The binder covers a stretch of a YbgC/FadM family acyl-CoA thioesterase from Nitrospirota made up of an exposed strand edge, a largely hydrophobic helix face and the neighboring loops. This 76-residue minibinder pairs its first strand with that edge and lays its helix alongside. All structures and binding effects here are computed rather than measured, so they may be mistaken.

Target sequence: MQIRVYYEDTDAGGVVYYANYLKYFERGRTEYFRERGREVAAYAAAGTLFVVAHAEIDYRLAARYNDLLEMETEVVDFSRASLTFSHLMRLQGTDKVVVEGWVRLVCVDEKFKPKRLPEEIVQIVTKIV

Starting binder: GEAAERRERDLRELLEYIAEAFNKALEPFRDAKVAGETTLHFTIDVALGPDLENAVLVQVGEHIFSIKVTVEVEPE

Predicted structure:
Amino acid sequence: MQIRVYYEDTDAGGVVYYANYLKYFERGRTEYFRERGREVAAYAAAGTLFVVAHAEIDYRLAARYNDLLEMETEVVDFSRASLTFSHLMRLQGTDKVVVEGWVRLVCVDEKFKPKRLPEEIVQIVTKIV
Amino acid sequence: GEAAERRERDLRELLEYIAEAFNKALEPFRDAKVAGETTLHFTIDVALGPDLENAVLVQVGEHIFSIKVTVEVEPE
């Protein structure tokens, strides 16, 4: 997944606001499901939400206006009610890592109480080897 | 429907509070830009209810959340 850095993403010094990487990660998770035939908005409409419960993020390099970033988003763990994603962002065409993150999402109902992952999501994240 | 719109609004509002807590935790390190000299490691914890120690409390709809952001500087 490619992300171009625009001025709206950057501070006065021309580097991406650190919090904006969280927004890039969320786009990556949305696309992860879309590529596998699942629309996150459809789950929200049906009363199933995915809420961040924990994240660990390493910021290694600053990205700047007009940089082209390549993001890899993968599920690296799951439980009955949670998914953990890894996000790796590099400067496109290089092996330079800008940011690396791990985000655990809890599946919750409309009152933010934990509930089981939908079965079709379990089938997606179960290894296919 | 109206219930679906409220759920999406609540989720977006929570994400905005997480981002705000993140930016506040970053302020002491604002001048320490990552340019190959310093790596910043962030940990974010979000819990329903007020019980998470050293956390910011926020209200989303009728629910209270605790948001805790920890920042560490990796030595060179």

Each variant is built on the current lead, the best design up to that point.

## F42H

Binder Phe42, in the first strand, pairs its backbone with target Ile57 and rests its ring against target Tyr59. The predicted effect of F42H, relative to the starting design, is to reduce binding. Histidine keeps the pairing but loses Tyr59, and its polar ring probably suits these hydrophobic surroundings poorly.

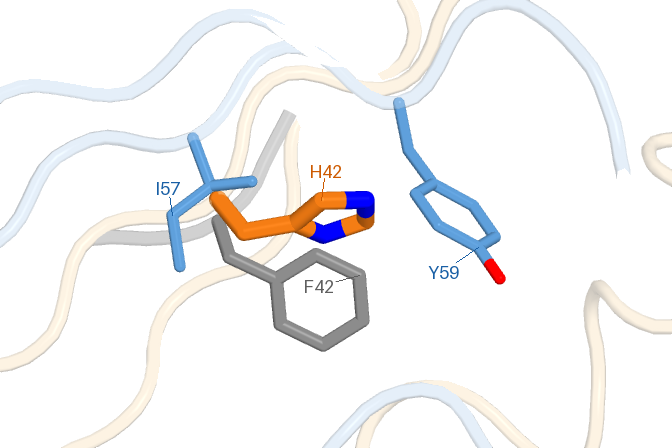
F42H beside target Ile57 and Tyr59, with the old side chain gray, the new one orange and target residues blue. In every panel, a dashed line is a polar contact in that particular model; the text follows the consensus of the predictions, so the two can differ.

## R7K

On the binder's helix, Arg7 hydrogen-bonds to the backbone of target Ala44 and Ala45, touches Gly47 and forms a salt bridge with Glu110. For R7K, the model reports essentially unaltered binding. Lysine gives up those polar bonds but lies against target Leu49 and Glu110, and new contacts elsewhere may help compensate.

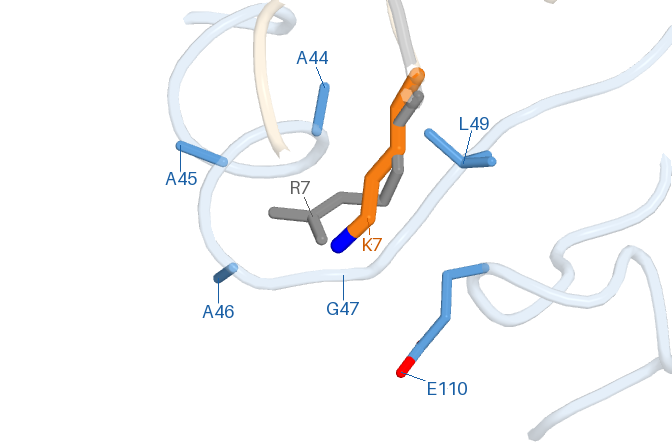
R7K near target Ala44, Ala45, Gly47, Leu49 and Glu110.

## L40I

The binder's first-strand Leu40 touches target Tyr18 and pairs with the Tyr59 backbone. If tested, L40I is expected to come out level with the starting design. Isoleucine loses Tyr18 but preserves the backbone bond, which may matter more.

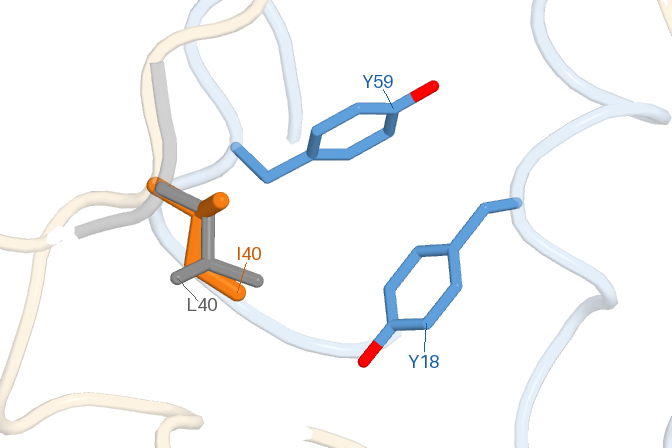
L40I with target Tyr18 and Tyr59.

## I44L

Further along that strand, Ile44 contacts target Leu22 and Ala55, pairing with the latter's backbone. Following I44L, the modelled complex shows improved binding, and this becomes the current lead. Leucine retains Ala55 and adds a hydrogen bond from its backbone to target His54. Moving the side chain's branch outward may let the strands settle together better.

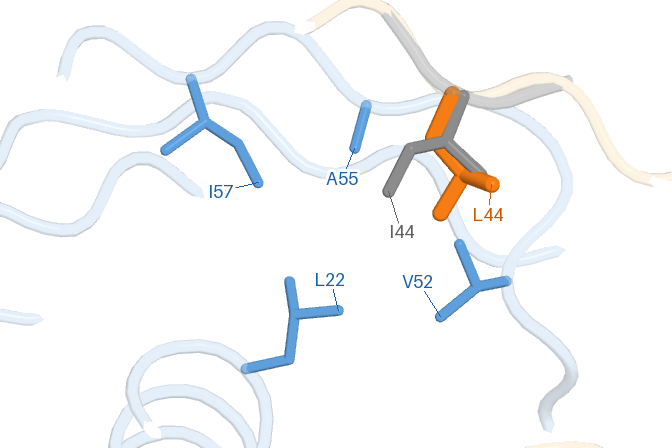
I44L among target Leu22, Val52, Ala55 and Ile57.

## A4V and L14Y

This variant combines A4V and L14Y on the binder's helix, where Ala4 sits against target Ala45 and Leu14 grazes target Val51. There is reason to expect weaker binding from the pair. Tyrosine meets Val51 and hydrogen-bonds to the target's Val52 backbone, but valine hardly reaches Ala45, and binder Leu11 loses target Leu49. Either larger residue could be shifting the helix.

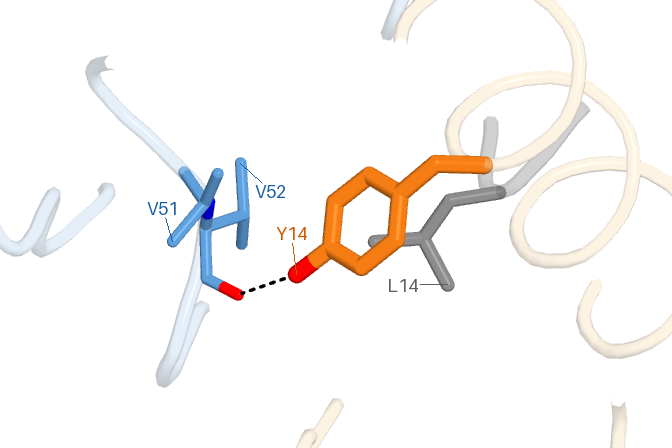
L14Y beside target Val51 and Val52.

## K33F

Lys33, on the binder's helix, has no lasting contact with the target. Judged against the current lead, the K33F variant's predicted hold is firmer, and the mutation is carried forward. The ring nestles among target Tyr18, Tyr59, Arg60, Leu61 and Ala62, probably burying surface that lysine leaves exposed.

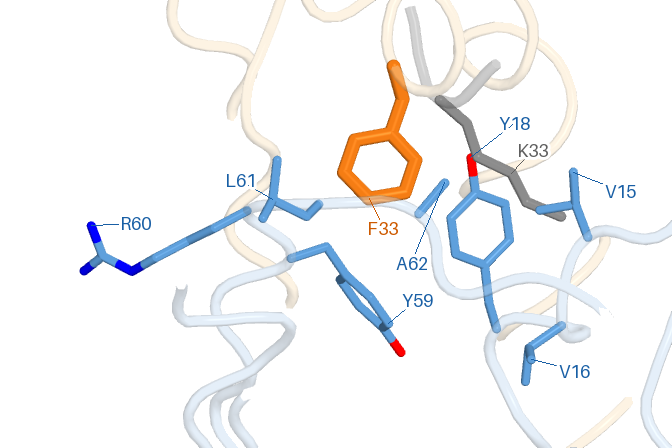
K33F with target Val15, Val16, Tyr18 and Tyr59 through Ala62.

## F65H

Phe65, in the binder's third strand, leans on Phe112 in a target loop. What F65H does to computed binding is reduce it sharply. Histidine finds no stable contact, suggesting that a polar ring cannot replace the hydrophobic fit between the phenylalanines.

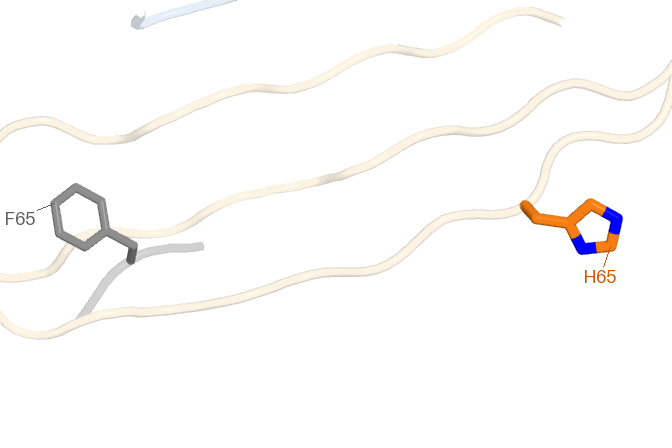
F65H with the old binder overlaid on the new pose and no target residue close enough to draw.

## F65S

F65S replaces the same partner of target Phe112 with a small hydroxyl-bearing side chain. The model reports greatly impaired binding. Serine stays out of regular contact, and binder Asp10 also loses Phe112. It is probably too short and polar to cover the target's ring.

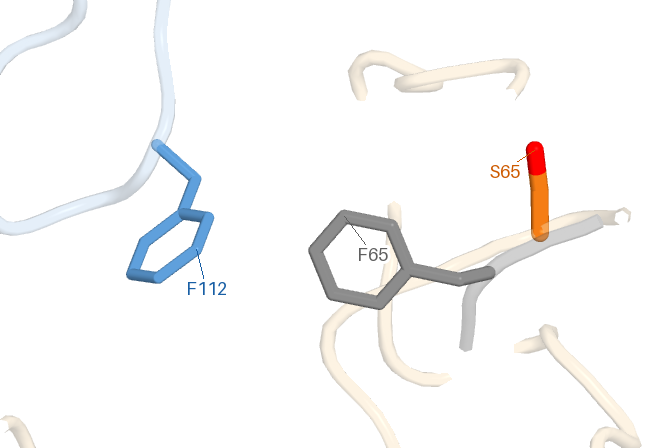
F65S beside target Phe112.

## L44W

Binder Leu44 touches target Ala55 and hydrogen-bonds through its backbone to both Ala55 and His54. In a test, L44W is expected to fall far behind the current lead. Tryptophan keeps Ala55 and reaches target Val52, but the His54 bond disappears and binder Phe42 loses target Tyr59. Its bulk may distort the strand pairing.

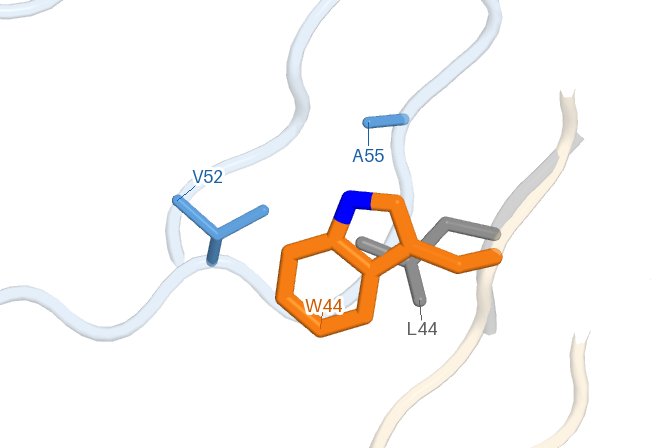
L44W with target Val52 and Ala55.

## F33L

Binder Phe33 occupies the niche lined by target Tyr18 and Tyr59 through Ala62. After F33L, the complex shows impaired binding in the model. Leucine keeps most of those neighbors but misses Ala62, so it probably fills the space less completely.

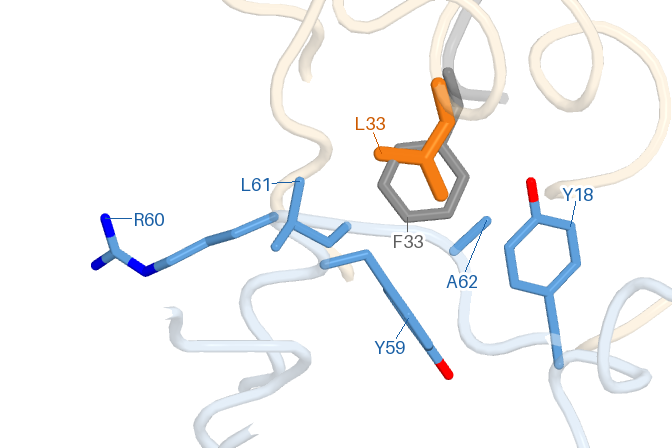
F33L among target Tyr18 and Tyr59 through Ala62.

## L44I

L44I restores the binder's original residue where leucine engages target His54 and Ala55. The expectation is that binding becomes weaker. Isoleucine holds on to Ala55 but forfeits the His54 bond, supporting the idea that the position of the branch matters.

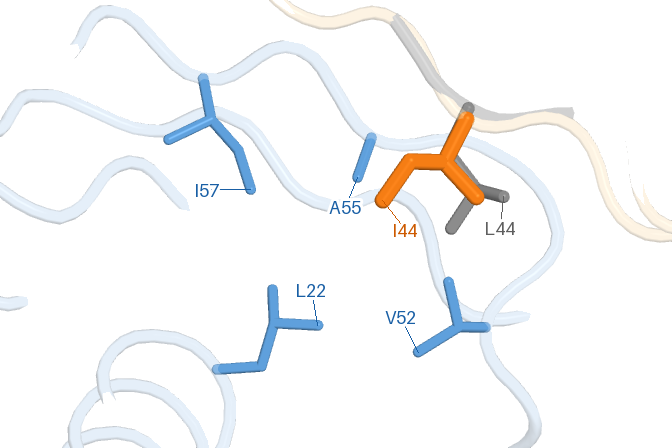
L44I among target Leu22, Val52, Ala55 and Ile57.

## F42L

Binder Phe42 still pairs with target Ile57 and touches Tyr59. Compared with the current lead, F42L has a firmer predicted grip, and it takes over as lead. Leucine keeps the pairing and loses Tyr59, while binder Leu48 gains target Phe112. Since histidine also loses Tyr59, the difference plausibly lies in leucine's shape and nonpolar character.

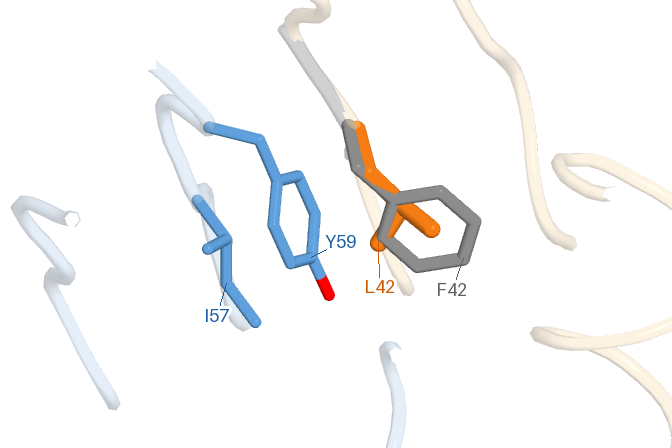
F42L beside target Ile57 and Tyr59.

## A19E

Ala19 on the binder's helix only brushes the target's own Ala19. A19E does essentially nothing to predicted binding and is not kept. Glutamate makes fuller contact with that alanine and forms a salt bridge with target Lys23, but the cost of shedding water may cancel the gain.

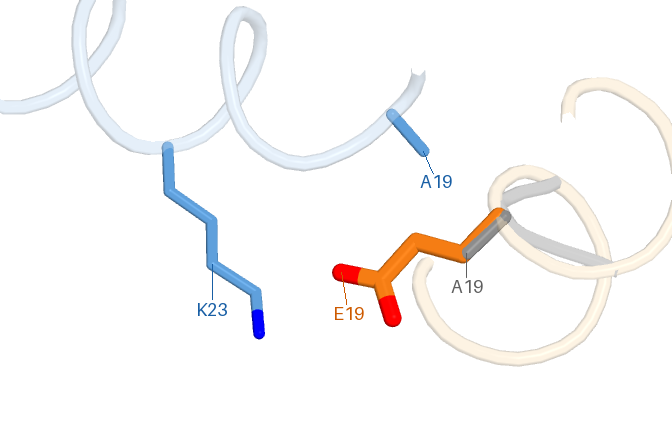
Binder mutation A19E with target Ala19 and Lys23.

## F33I

F33I removes the binder ring that spans target Tyr18 and Tyr59 through Ala62. The computed result is impaired binding. Isoleucine reaches target Tyr18, Leu61 and Ala62 but misses Tyr59 and Arg60. Like leucine, it seems too small to line the whole niche.

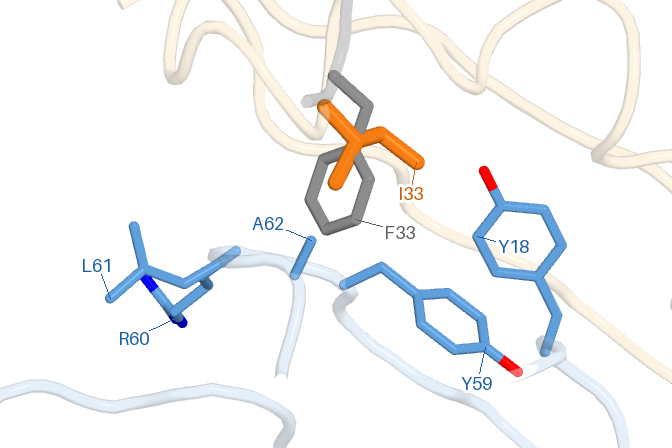
F33I among target Tyr18 and Tyr59 through Ala62.

## H63Q

His63, in the binder's third strand, lies against target Lys111 and Phe112. H63Q is predicted to finish level with the current lead, which stays in place. Glutamine only skims both residues, suggesting that close contact here contributes little.

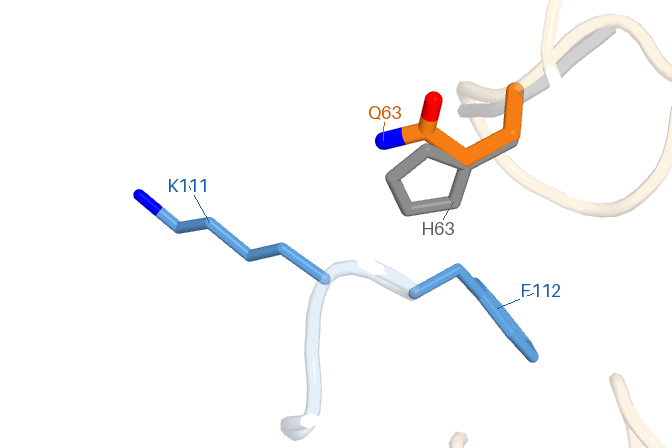
H63Q beside target Lys111 and Phe112.

## R7A and F22V

R7A and F22V both shorten side chains on the binder's helix. In the current lead, Arg7 bonds to the target's Ala44 backbone, touches Leu49 and forms a salt bridge with Glu110, while binder Phe22 contacts target Ala19, Leu22 and Ile57. With both mutations, the modelled complex shows improved binding, and both are carried forward.

Alanine still touches Glu110, and valine meets target Tyr18 and Ala19. Binder Ala3, Glu8 and Asn23 gain contacts with target Glu110, Ala44 and the Tyr18 backbone, respectively. Smaller side chains may let the helix sit closer, though neither mutation can be credited alone.

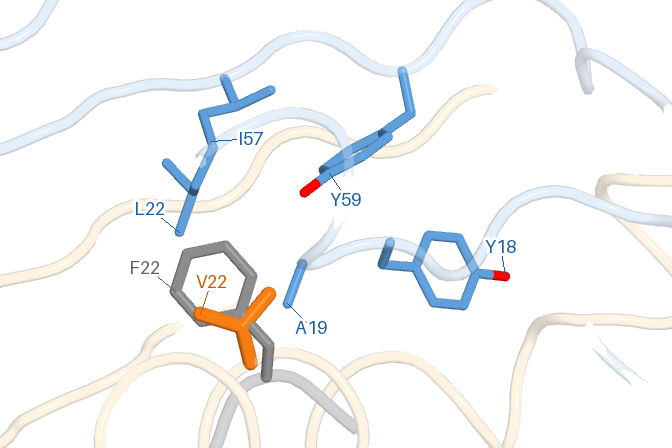
F22V with target Tyr18, Ala19, Leu22, Ile57 and Tyr59.

## F65N

Binder Phe65 continues to rest on target Phe112. There is reason to expect F65N to weaken binding. Asparagine makes no persistent contact, and binder Leu11 loses Phe112 as well. Again, a polar residue appears ill suited to this spot.

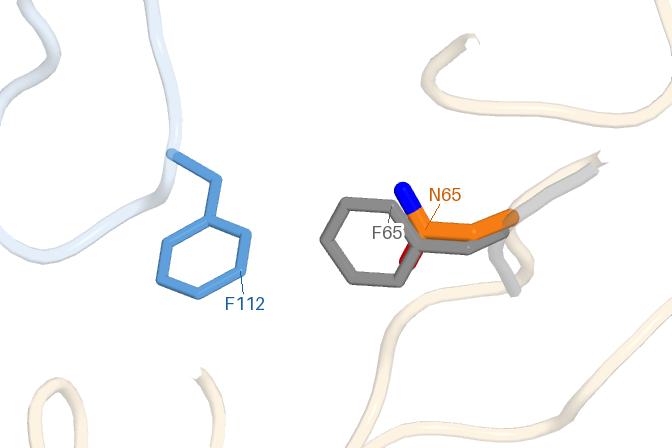
F65N beside target Phe112.

## A3S and L11E

A3S and L11E alter the binder's helix, where Ala3 touches target Glu110 and Leu11 contacts target Leu49 and Phe112. Against the current lead, the predicted hold is neither firmer nor looser, so the pair is not kept. Serine hydrogen-bonds to Glu110, while the new glutamate keeps Phe112 and trades Leu49 for target Val51. The mutations may each be neutral or may offset one another.

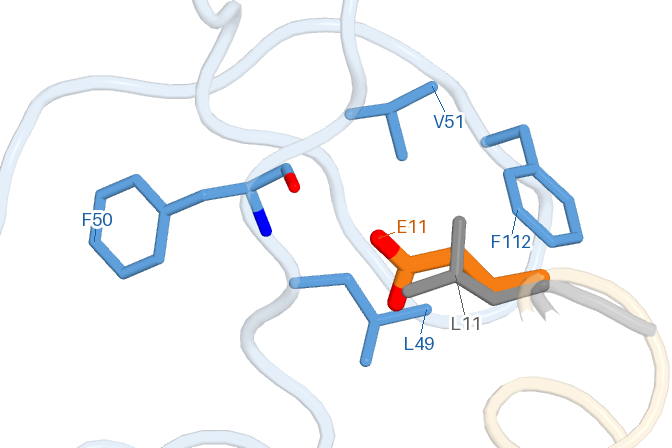
L11E with target Leu49, Phe50, Val51 and Phe112.

## What the predictions favor

The best design carries R7A, F22V, K33F, F42L and I44L. Its predicted binding is far better than the starting design's, and its interface is modelled with confidence.

Final binder: GEAAERAERDLRELLEYIAEAVNKALEPFRDAFVAGETTLHLTLDVALGPDLENAVLVQVGEHIFSIKVTVEVEPE

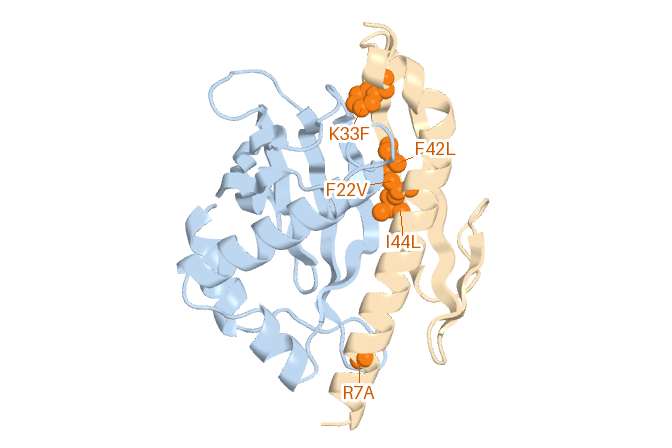
The final complex, with the target pale blue, the binder pale orange and side chains that differ from the start as orange spheres.

The predictions favor a binder strand whose positions 40, 42, 44 and 46 pair with the backbone of target Tyr59, Ile57, Ala55 and Ala53. Medium-sized hydrophobic side chains suit its middle: leucine outranks phenylalanine and histidine at 42, and isoleucine and especially tryptophan at 44.

Aromatic residues anchor the binder on either side. Its Phe33 fills the niche between target Tyr18 and Tyr59 through Ala62, and its Phe65 covers target Phe112. On the binder's helix, the small Ala7 and Val22 are favored as a pair, while an added salt bridge from position 19 brings no clear gain.

In the binder, the predictions argue against polar residues at 42 or 65, smaller aliphatic residues in place of the ring at 33, and a bulky ring at 44.